Fitting an antibody to the surface of ThiS

This site on ThiS, a thiamine biosynthesis protein from Gammaproteobacteria, poses a problem of mixed chemistry. Nonpolar side chains lie among acidic and basic ones, so a binder has to cover greasy surface without burying charges that lack a partner. Here the binder is an antibody Fv with a heavy and a light chain.

The target sequence: MEISVNGEVMTVPADVTTVAALIDRLDIAHRKYFIIEKNREVVMKEDYATEPVRANDCFEIVHFVGGG

The starting design: VH: EVQLVESGAEVKKPGSSVKVSCKASGGNFSRSSISWVRQAPGQGLEWMGRINVGAGLIRYAQKFQGRVTITADESTSTAYMELSSLRSEDTAVYYCARREKISPGSVKEYWGQGTTVTVSS VL: QSALTQPASVSGSLGQSVTISCTGTSSDVGRLGKVSWYQQHPGKAPNLMIYDNNRRSGVSNRFSGSKSGNTASLTISGLQAEDEADYYCSSFTSNSLVVFGGGTKLTVL

Computed backbone of the complex, before any changes:
């Protein structure tokens, strides 16, 4: 299925159904300072395992740079 | 039961600053977003900004960028909005609104009673 | 900036239905737009009625939200005197900002 991440279209396997699975596939789980917005709303970290990922969802991964 | 209580009315001179507080009770403050919305007399609603408390993400309306500072203190469950360089057109009722997302398509939202800020010379 | 456009006023008689429109860009109202509707009585804070076309718990089923193209609509059926209020739409814009429409005064005749 196709999604958008930070303005760029990418194809992910159909079994990437949660935000947690997407984070793992993007290899960003090791980063300490990021926020995920799905379709312009924040997804809280405690909701990653249950928040769905569907075709045409738009994700913004906001990386905090040190100092803000 | 969730409640939001805002600080009392303020009378300010042009060029000064005002800091409005919004004390939340009940619910999970860290999962909330707190928005600040103002309404000038006889006018519509104007969104000023939002803090996603637990995420620490803050967004400001472009009109207020550089003049507004929104913060939250999780230990006191209190959000703050500070508006600087006040002008007469900043005279308004300032609301805080707390939103908690329950599930896709379902939210709970609570509003404070509003804080009247009057800017006059 | 491009605000959400609402009619300044609408009116309807007791028992009738009225629809209040909210038109914006494809970004603000279209596919990714999440339009909410608020009711505000004089001297009171706004009250969220509809979030992304879903009625908030405790809101009468006489209130419904819909969206077609770049226009969201609030429909109020079976008008009652208590429905006389100001109604605002709002949506997330790009960059997760929020915008309100200019508001619509509903008069119940």
């Amino acid at each position: 299925m196709e999604i958008s991440v930070n303005g760029e279209v990418m194809t992910v396997p159909a079994d990437v159904t949660t935000v947690a699975a997407l984070i793992d596939r993007l290899d960003i789980a090791h980063r300490k300072y990021f926020i995920i917005e799905k379709n312009r709303e924040v997804v809280m970290k405690e909701d990653y395992a249950t928040e769905p990922v569907r075709a045409n969802d738009c994700f913004e991964i906001v990386h905090f740079v040190g100092g803000g | 039961e969730v409640q939001l209580v805002e600080s009392g009315a303020e009378v300010k001179k042009p060029g000064s600053s005002v800091k409005v507080s919004c004390k939340a009770s009940g619910g999970n403050f860290s999962r909330s977003s707190i928005s600040w919305v103002r309404q000038a007399p006889g006018q519509g609603l104007e969104w000023m900004g939002r803090i996603n408390v637990g995420a620490g993400l803050i967004r400001y309306a472009q009109k207020f960028q550089g003049r507004v500072t929104i913060t939250a203190d999780e230990s006191t469950s209190t959000a703050y909005m500070e508006l600087s360089s006040l002008r007469s057109e900043d005279t308004a009722v300032y609301y805080c609104a707390r939103r908690e997302k329950i599930s896709p398509g379902s939210v709970k939202e609570y509003w404070g009673q509003g804080t009247t800020v009057t800017v006059s010379s | 900036q491009s605000a959400l456009t609402q009619p300044a006023s609408v009116s309807g008689s007791l028992g009738q239905s009225v629809t209040i429109s909210c038109t914006g860009t494809s970004s603000d109202v279209g596919r990714l737009g999440k339009v909410s509707w608020y009711q505000q009585h004089p001297g009171k804070a706004p009250n969220l009625m509809i979030y992304d076309n879903n009625r908030r718990s405790g809101v009468s089923n006489r209130f419904s939200g819909s969206k077609s193209g770049n226009t969201a609509s609030l429909t109020i059926s079976g008008l009652q005197a208590e429905d006389e209020a100001d109604y605002y739409c709002s949506s997330f814009t790009s960059n997760s900002l929020v915008v309100f429409g200019g508001g619509t005064k509903l008069t119940v005749l």

None of these binders has been made or tested, so all structures and outcomes are predictions. Numbering runs sequentially along each chain and follows no antibody scheme. Each design is compared with the current lead, initially the starting design.

Heavy Arg31 forms salt bridges with target Glu46 and Asp47, light Leu32 rests against target Cys58, and light Thr93 grazes target Arg40. Is heavy R31W with light L32V/T93Q a stronger binder, a weaker one, or unchanged? Weaker, by prediction. No reliable binding pose emerges, so the contacts cannot show which swap is responsible.

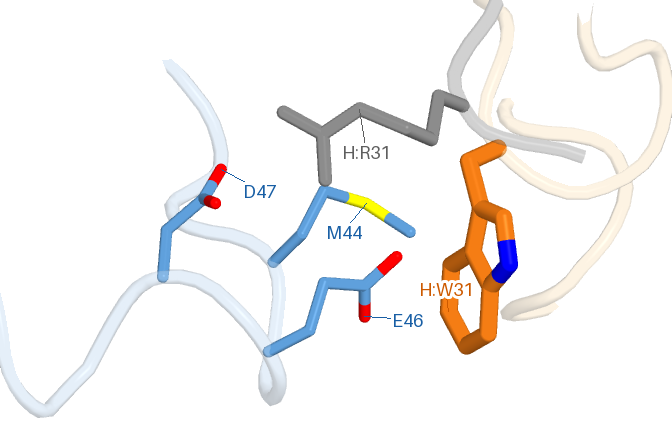
Heavy R31W is overlaid on the earlier pose, with the old side chain gray, the new one orange, and target Met44, Glu46 and Asp47 blue. The close-ups each come from a single predicted structure, whose polar contacts are dashed; the text follows the consensus of the predictions, so the two can differ.

Heavy Lys101 pairs with target Glu41. Would heavy K101R help or hurt the interaction? Neither, really, in the model, and the lead stays. The binder shifts, and the arginine pairs with target Glu51 while nearing the like charge of target Lys38. Light Arg31 also loses its hydrogen bond to the backbone of target Asn56. Gains and losses may cancel.

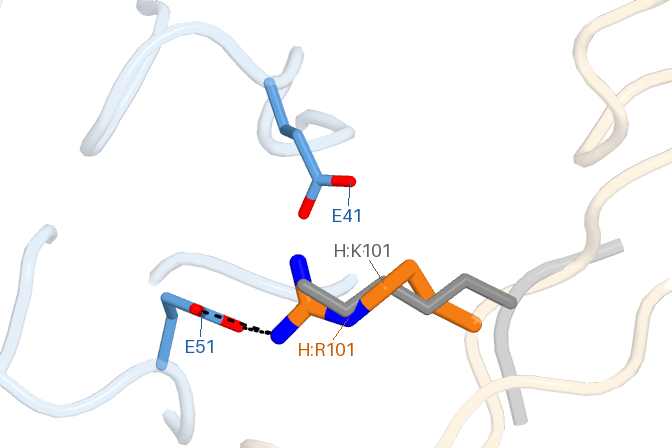
Heavy K101R is shown with target Glu41 and Glu51.

Heavy Ala55 lightly touches target Ile35, Val42, Met44 and Phe64, while light Arg31 bonds to the backbone of target Asn56. Could heavy A55I with light R31L cost the binder some grip? Yes, the predicted grip loosens. The pose is uncertain. Isoleucine may be too bulky, or the light-chain arginine may be missed.

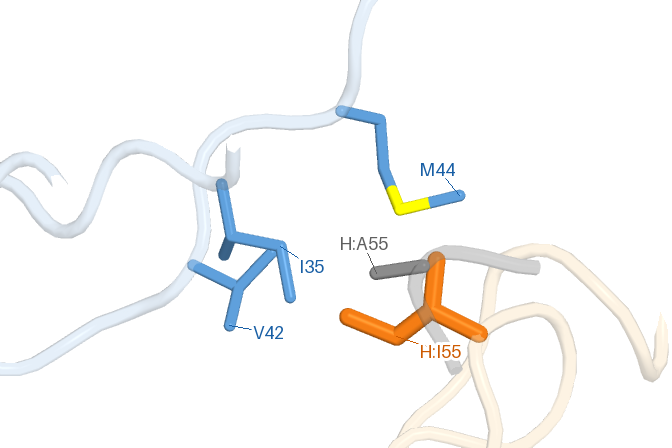
Heavy A55I is shown with target Ile35, Val42 and Met44.

Heavy Gly54 just brushes target Met44. Does the heavy G54T variant hold on more tightly? Seemingly not; its computed grip stays similar, and the swap is left behind. Threonine meets target Val42 in a shifted pose, and heavy Arg50 and light Arg31 pair with target Glu37 and Glu2, respectively. Losses probably offset this: heavy Lys101 leaves target Glu41, and target Arg40 loses its bonds to light Ser27 while gaining a positive neighbor in heavy Arg99.

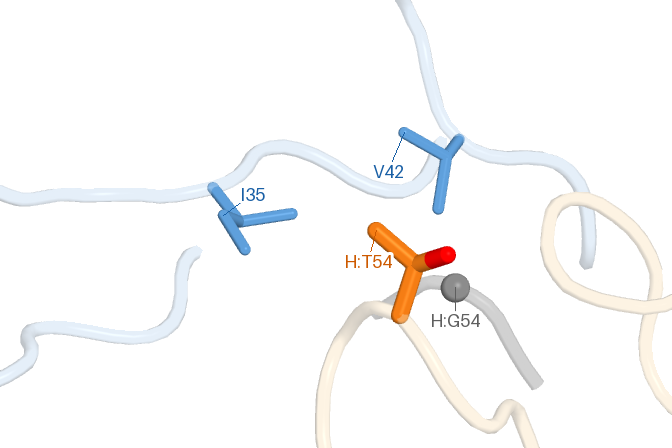
Heavy G54T is shown in the new pose with target Ile35 and Val42.

Light Tyr51, in the framework, hydrogen-bonds to target Glu41. Would light Y51P disrupt binding? No, modelled binding looks undisturbed, and the lead stands. Proline finds no lasting contact, and the binder resettles, giving up the heavy Lys101 and light Ser27 bonds. New contacts may compensate, as heavy Arg50 leans on target Arg40 and heavy Asn52 bonds to target Glu37.

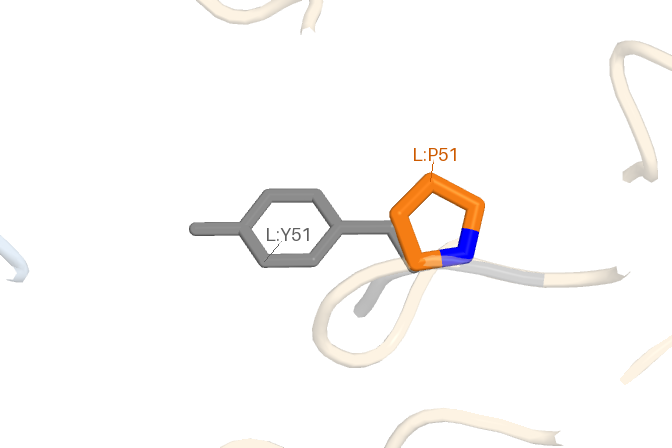
Light Y51P is shown in the new pose, with no target residue near enough to draw.

Heavy Lys101 has its salt bridge to target Glu41, and light Ser94 skims target Arg40. Which word fits binding after heavy K101F with light S94N, stronger or weaker? Much weaker, the prediction says, with no dependable pose. Other designs lose that bridge harmlessly, so the trouble may be a nonpolar ring among charges, though the light swap could contribute.

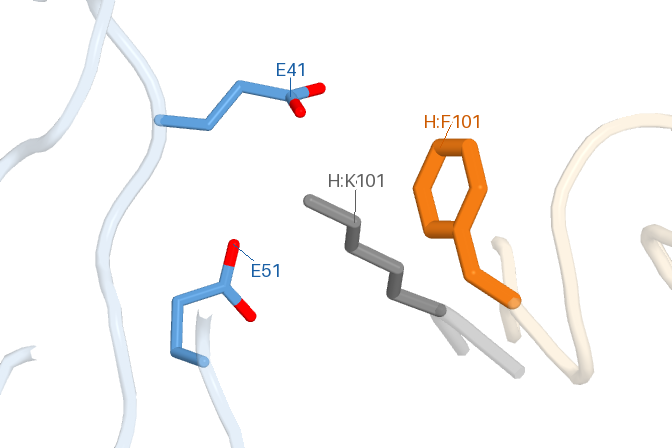
Heavy K101F is overlaid on the earlier pose beside target Glu41 and Glu51.

Heavy Arg31 pairs with target Glu46 and Asp47, and light Thr93 only just reaches target Arg40. Where does heavy R31H with light T93N belong: stronger binder, weaker binder, or no change? It is a weaker predicted binder. Its placement is unresolved, leaving no contacts to explain the drop or separate the swaps.

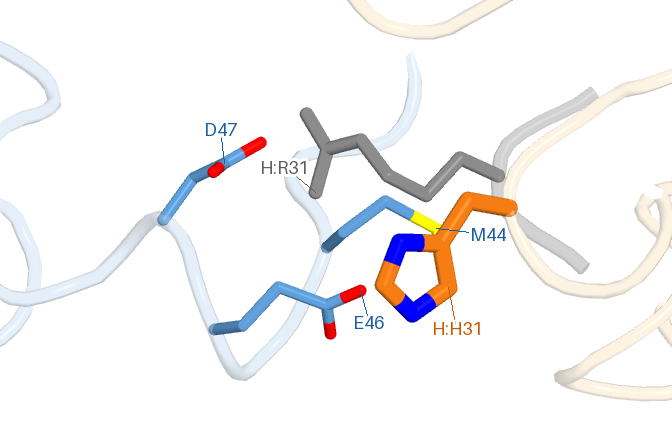
Heavy R31H is overlaid on the earlier pose beside target Met44, Glu46 and Asp47.

Heavy Arg59 forms a salt bridge with target Glu37, and light Leu32 covers target Cys58. Would heavy R59P with light L32Q help or hurt? It is expected to hurt badly, and no clear pose is found. Proline removes a charge and may distort CDR-H2, while glutamine makes a nonpolar contact polar. Either could matter.

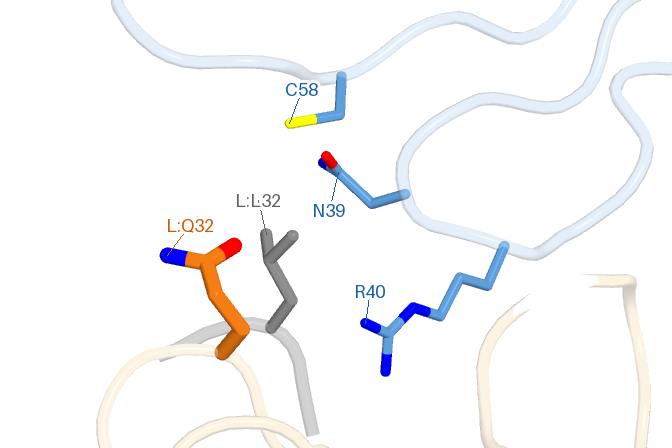
Light L32Q is overlaid on the earlier pose beside target Asn39, Arg40 and Cys58.

Light Ser94 makes glancing contact with target Arg40. Could light S94D cost some grip? No, the predicted grip stays about as before, and the swap is not kept. Aspartate forms a salt bridge with that arginine, but light Arg31 lets go of target Asn56. The new pair may only repay this loss and the cost of shedding water.

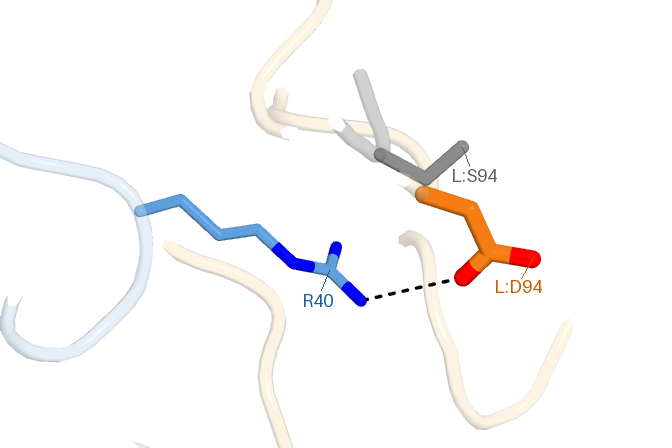
Light S94D is shown with target Arg40.

Light Lys34 lies against target Glu41, while heavy Ser30 and light Thr93 graze target Met44 and Arg40, respectively. Does heavy S30I with light K34H/T93K hold on more tightly? Seemingly not; the modelled grip is similar, so the lead is unchanged. Histidine bonds to the backbone of target Asn56, and the other new residues make no steady contact. In what looks like an even trade, the shifted binder pairs heavy Arg50 with target Glu37 but loses the heavy Lys101 and light Ser27 bonds.

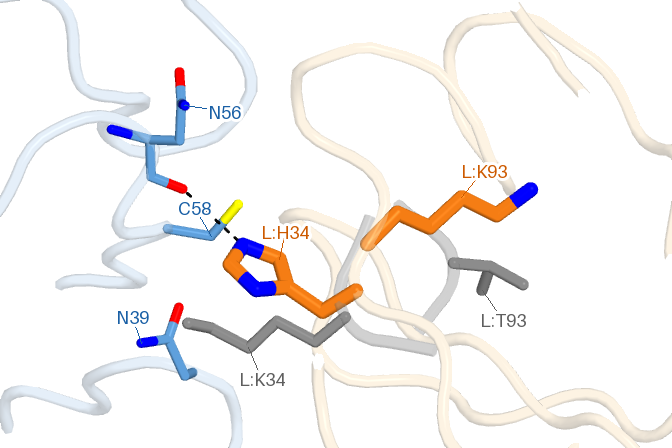
Light K34H/T93K is shown in the new pose with target Asn39, Asn56 and Cys58.

Heavy Asn52 sits against target Val42, heavy Ala55 scarcely reaches the surrounding nonpolar patch, and light Ser36 has no regular partner on the target. Would heavy N52H/A55V with light S36N disrupt binding? No, it enhances predicted binding, and this design becomes the current lead. Histidine contacts target Val42 and Met44, valine contacts target Ile35 and Val42, and asparagine brushes target Arg40. The pose moves, pairing heavy Arg50 with target Glu37 and letting heavy Arg99 replace heavy Lys101 at target Glu41. Fuller coverage of the patch plausibly helps, although no single swap can be credited.

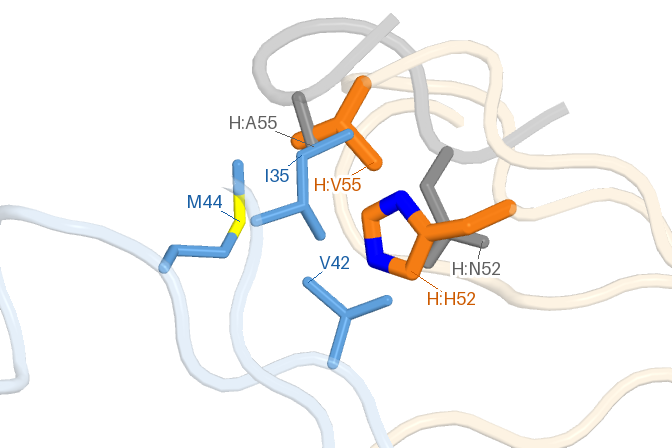
Heavy N52H/A55V is shown with target Ile35, Val42 and Met44.

Heavy Leu57 now lies across target Ile35 and Glu37, and that glutamate takes a salt bridge from heavy Arg59 and a hydrogen bond from light Ser96. Is binding stronger or weaker after heavy L57K/R59L with light S96Q? Far weaker, as computed, with no trustworthy pose. Disturbing the nonpolar packing and the glutamate's partners together is the likely cause.

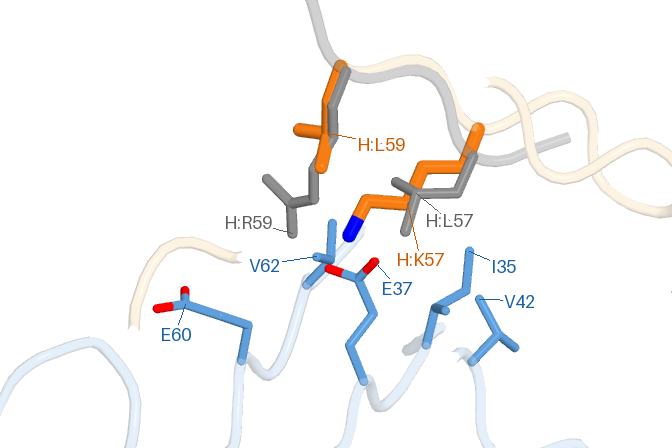
Heavy L57K/R59L is overlaid on the earlier pose beside target Ile35, Glu37, Val42, Glu60 and Val62.

Heavy Gly105, in CDR-H3, has no consistent contact with the target. Does heavy G105D give a stronger binder, a weaker one, or no change? A stronger predicted binder, and the swap joins the current lead. Aspartate forms a salt bridge with target Arg54, which apparently outweighs a lost hydrogen bond between light Lys34 and the backbone of target Asn56.

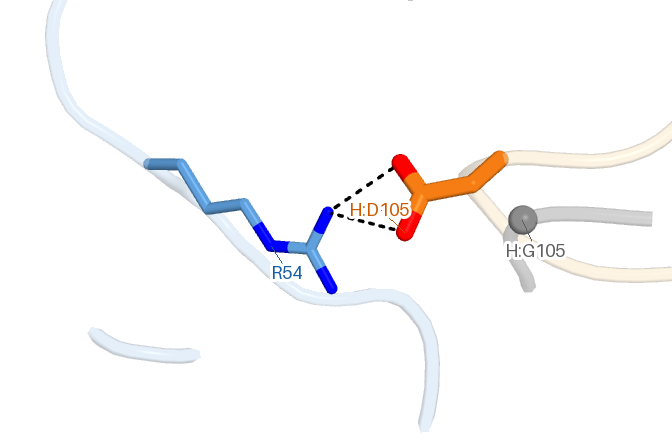
Heavy G105D is shown with target Arg54.

Light Arg56 makes no steady target contact, and light Leu97 only skims target Arg40. Would light R56P/L97K help or hurt? Neither, really, by prediction, so the lead holds. The new residues do not engage the target, which suggests that both positions are peripheral.

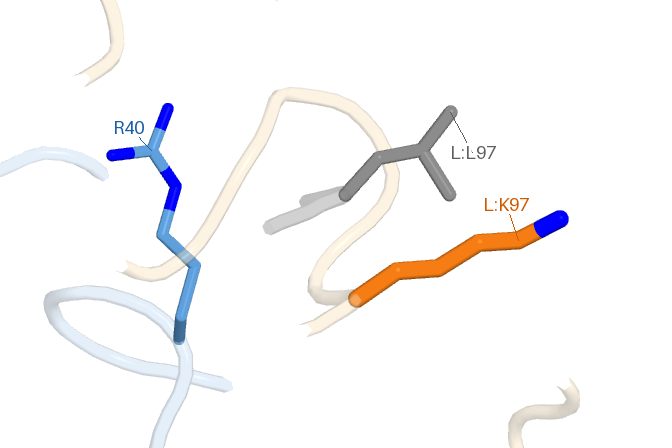
Light L97K is shown with target Arg40.

Heavy Arg31 still pairs with target Glu46 and Asp47, while light Asn36 now lacks a stable target contact. Could heavy R31L with light N36S cost some grip? No, the predicted grip tightens greatly, and both swaps are kept. Leucine merely brushes target Met44, and the restored serine grazes target Arg40. Heavy Arg50 now lies against that arginine and bonds to its backbone, though the like charge of heavy Arg99 also comes close. The binder may seat better, but these contacts do not fully explain so large a gain, and neither swap is isolated.

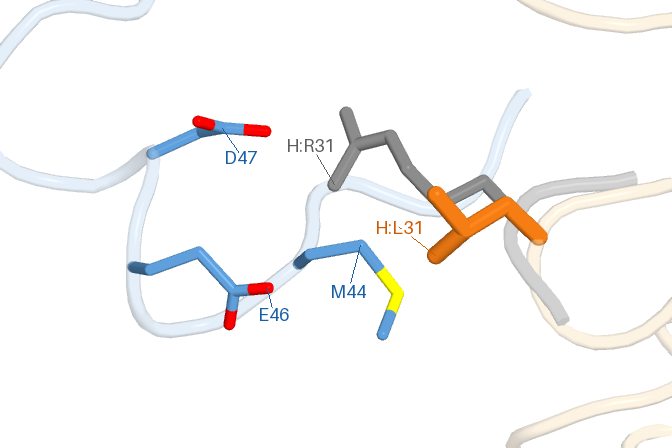
Heavy R31L is shown with target Met44, Glu46 and Asp47.

This design is the best overall, with a confidently modelled interface and far better predicted binding than the start. It carries heavy R31L/N52H/A55V/G105D and the starting light chain.

Its sequence: VH: EVQLVESGAEVKKPGSSVKVSCKASGGNFSLSSISWVRQAPGQGLEWMGRIHVGVGLIRYAQKFQGRVTITADESTSTAYMELSSLRSEDTAVYYCARREKISPDSVKEYWGQGTTVTVSS VL: QSALTQPASVSGSLGQSVTISCTGTSSDVGRLGKVSWYQQHPGKAPNLMIYDNNRRSGVSNRFSGSKSGNTASLTISGLQAEDEADYYCSSFTSNSLVVFGGGTKLTVL

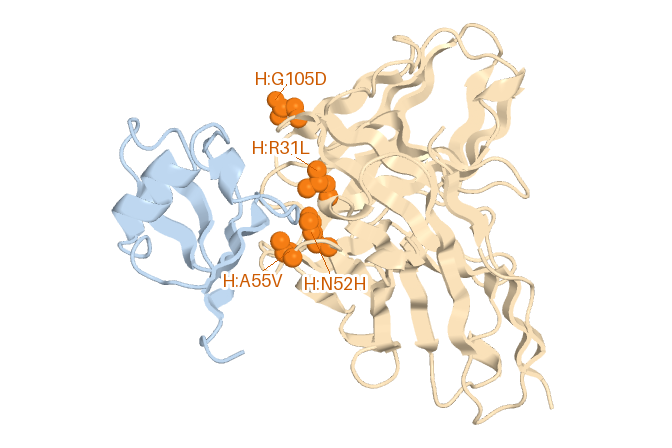
The final complex shows the target in pale blue, the binder in pale orange, and side chains that differ from the start as orange spheres.

The predictions favor a binder that covers target Ile35, Val42, Met44 and Val62 with medium-sized side chains, here heavy His52, Val55 and Leu57. They also favor matched polar partners: heavy Arg50, heavy Arg59 and light Ser96 for target Glu37, heavy Arg99 and light Tyr51 for target Glu41, and light Asp52 for target Arg40. In CDR-H3, a basic residue at heavy 101 suits target Glu51, and an acidic one at heavy 105 suits target Arg54. Light Leu32 and Phe92 give target Cys58 nonpolar cover.

The cautions come from combined swaps and are less certain. The predictions argue against a charge at heavy 57, loss of arginine at heavy 59, an aromatic ring at heavy 101, and a smaller or polar residue at light 32. Designs with leucine at heavy 31 or valine at heavy 55 fare well, unlike those with tryptophan or histidine at the former or isoleucine at the latter. A salt bridge alone does not ensure better predicted binding, so each is best judged by how the whole interface settles around it.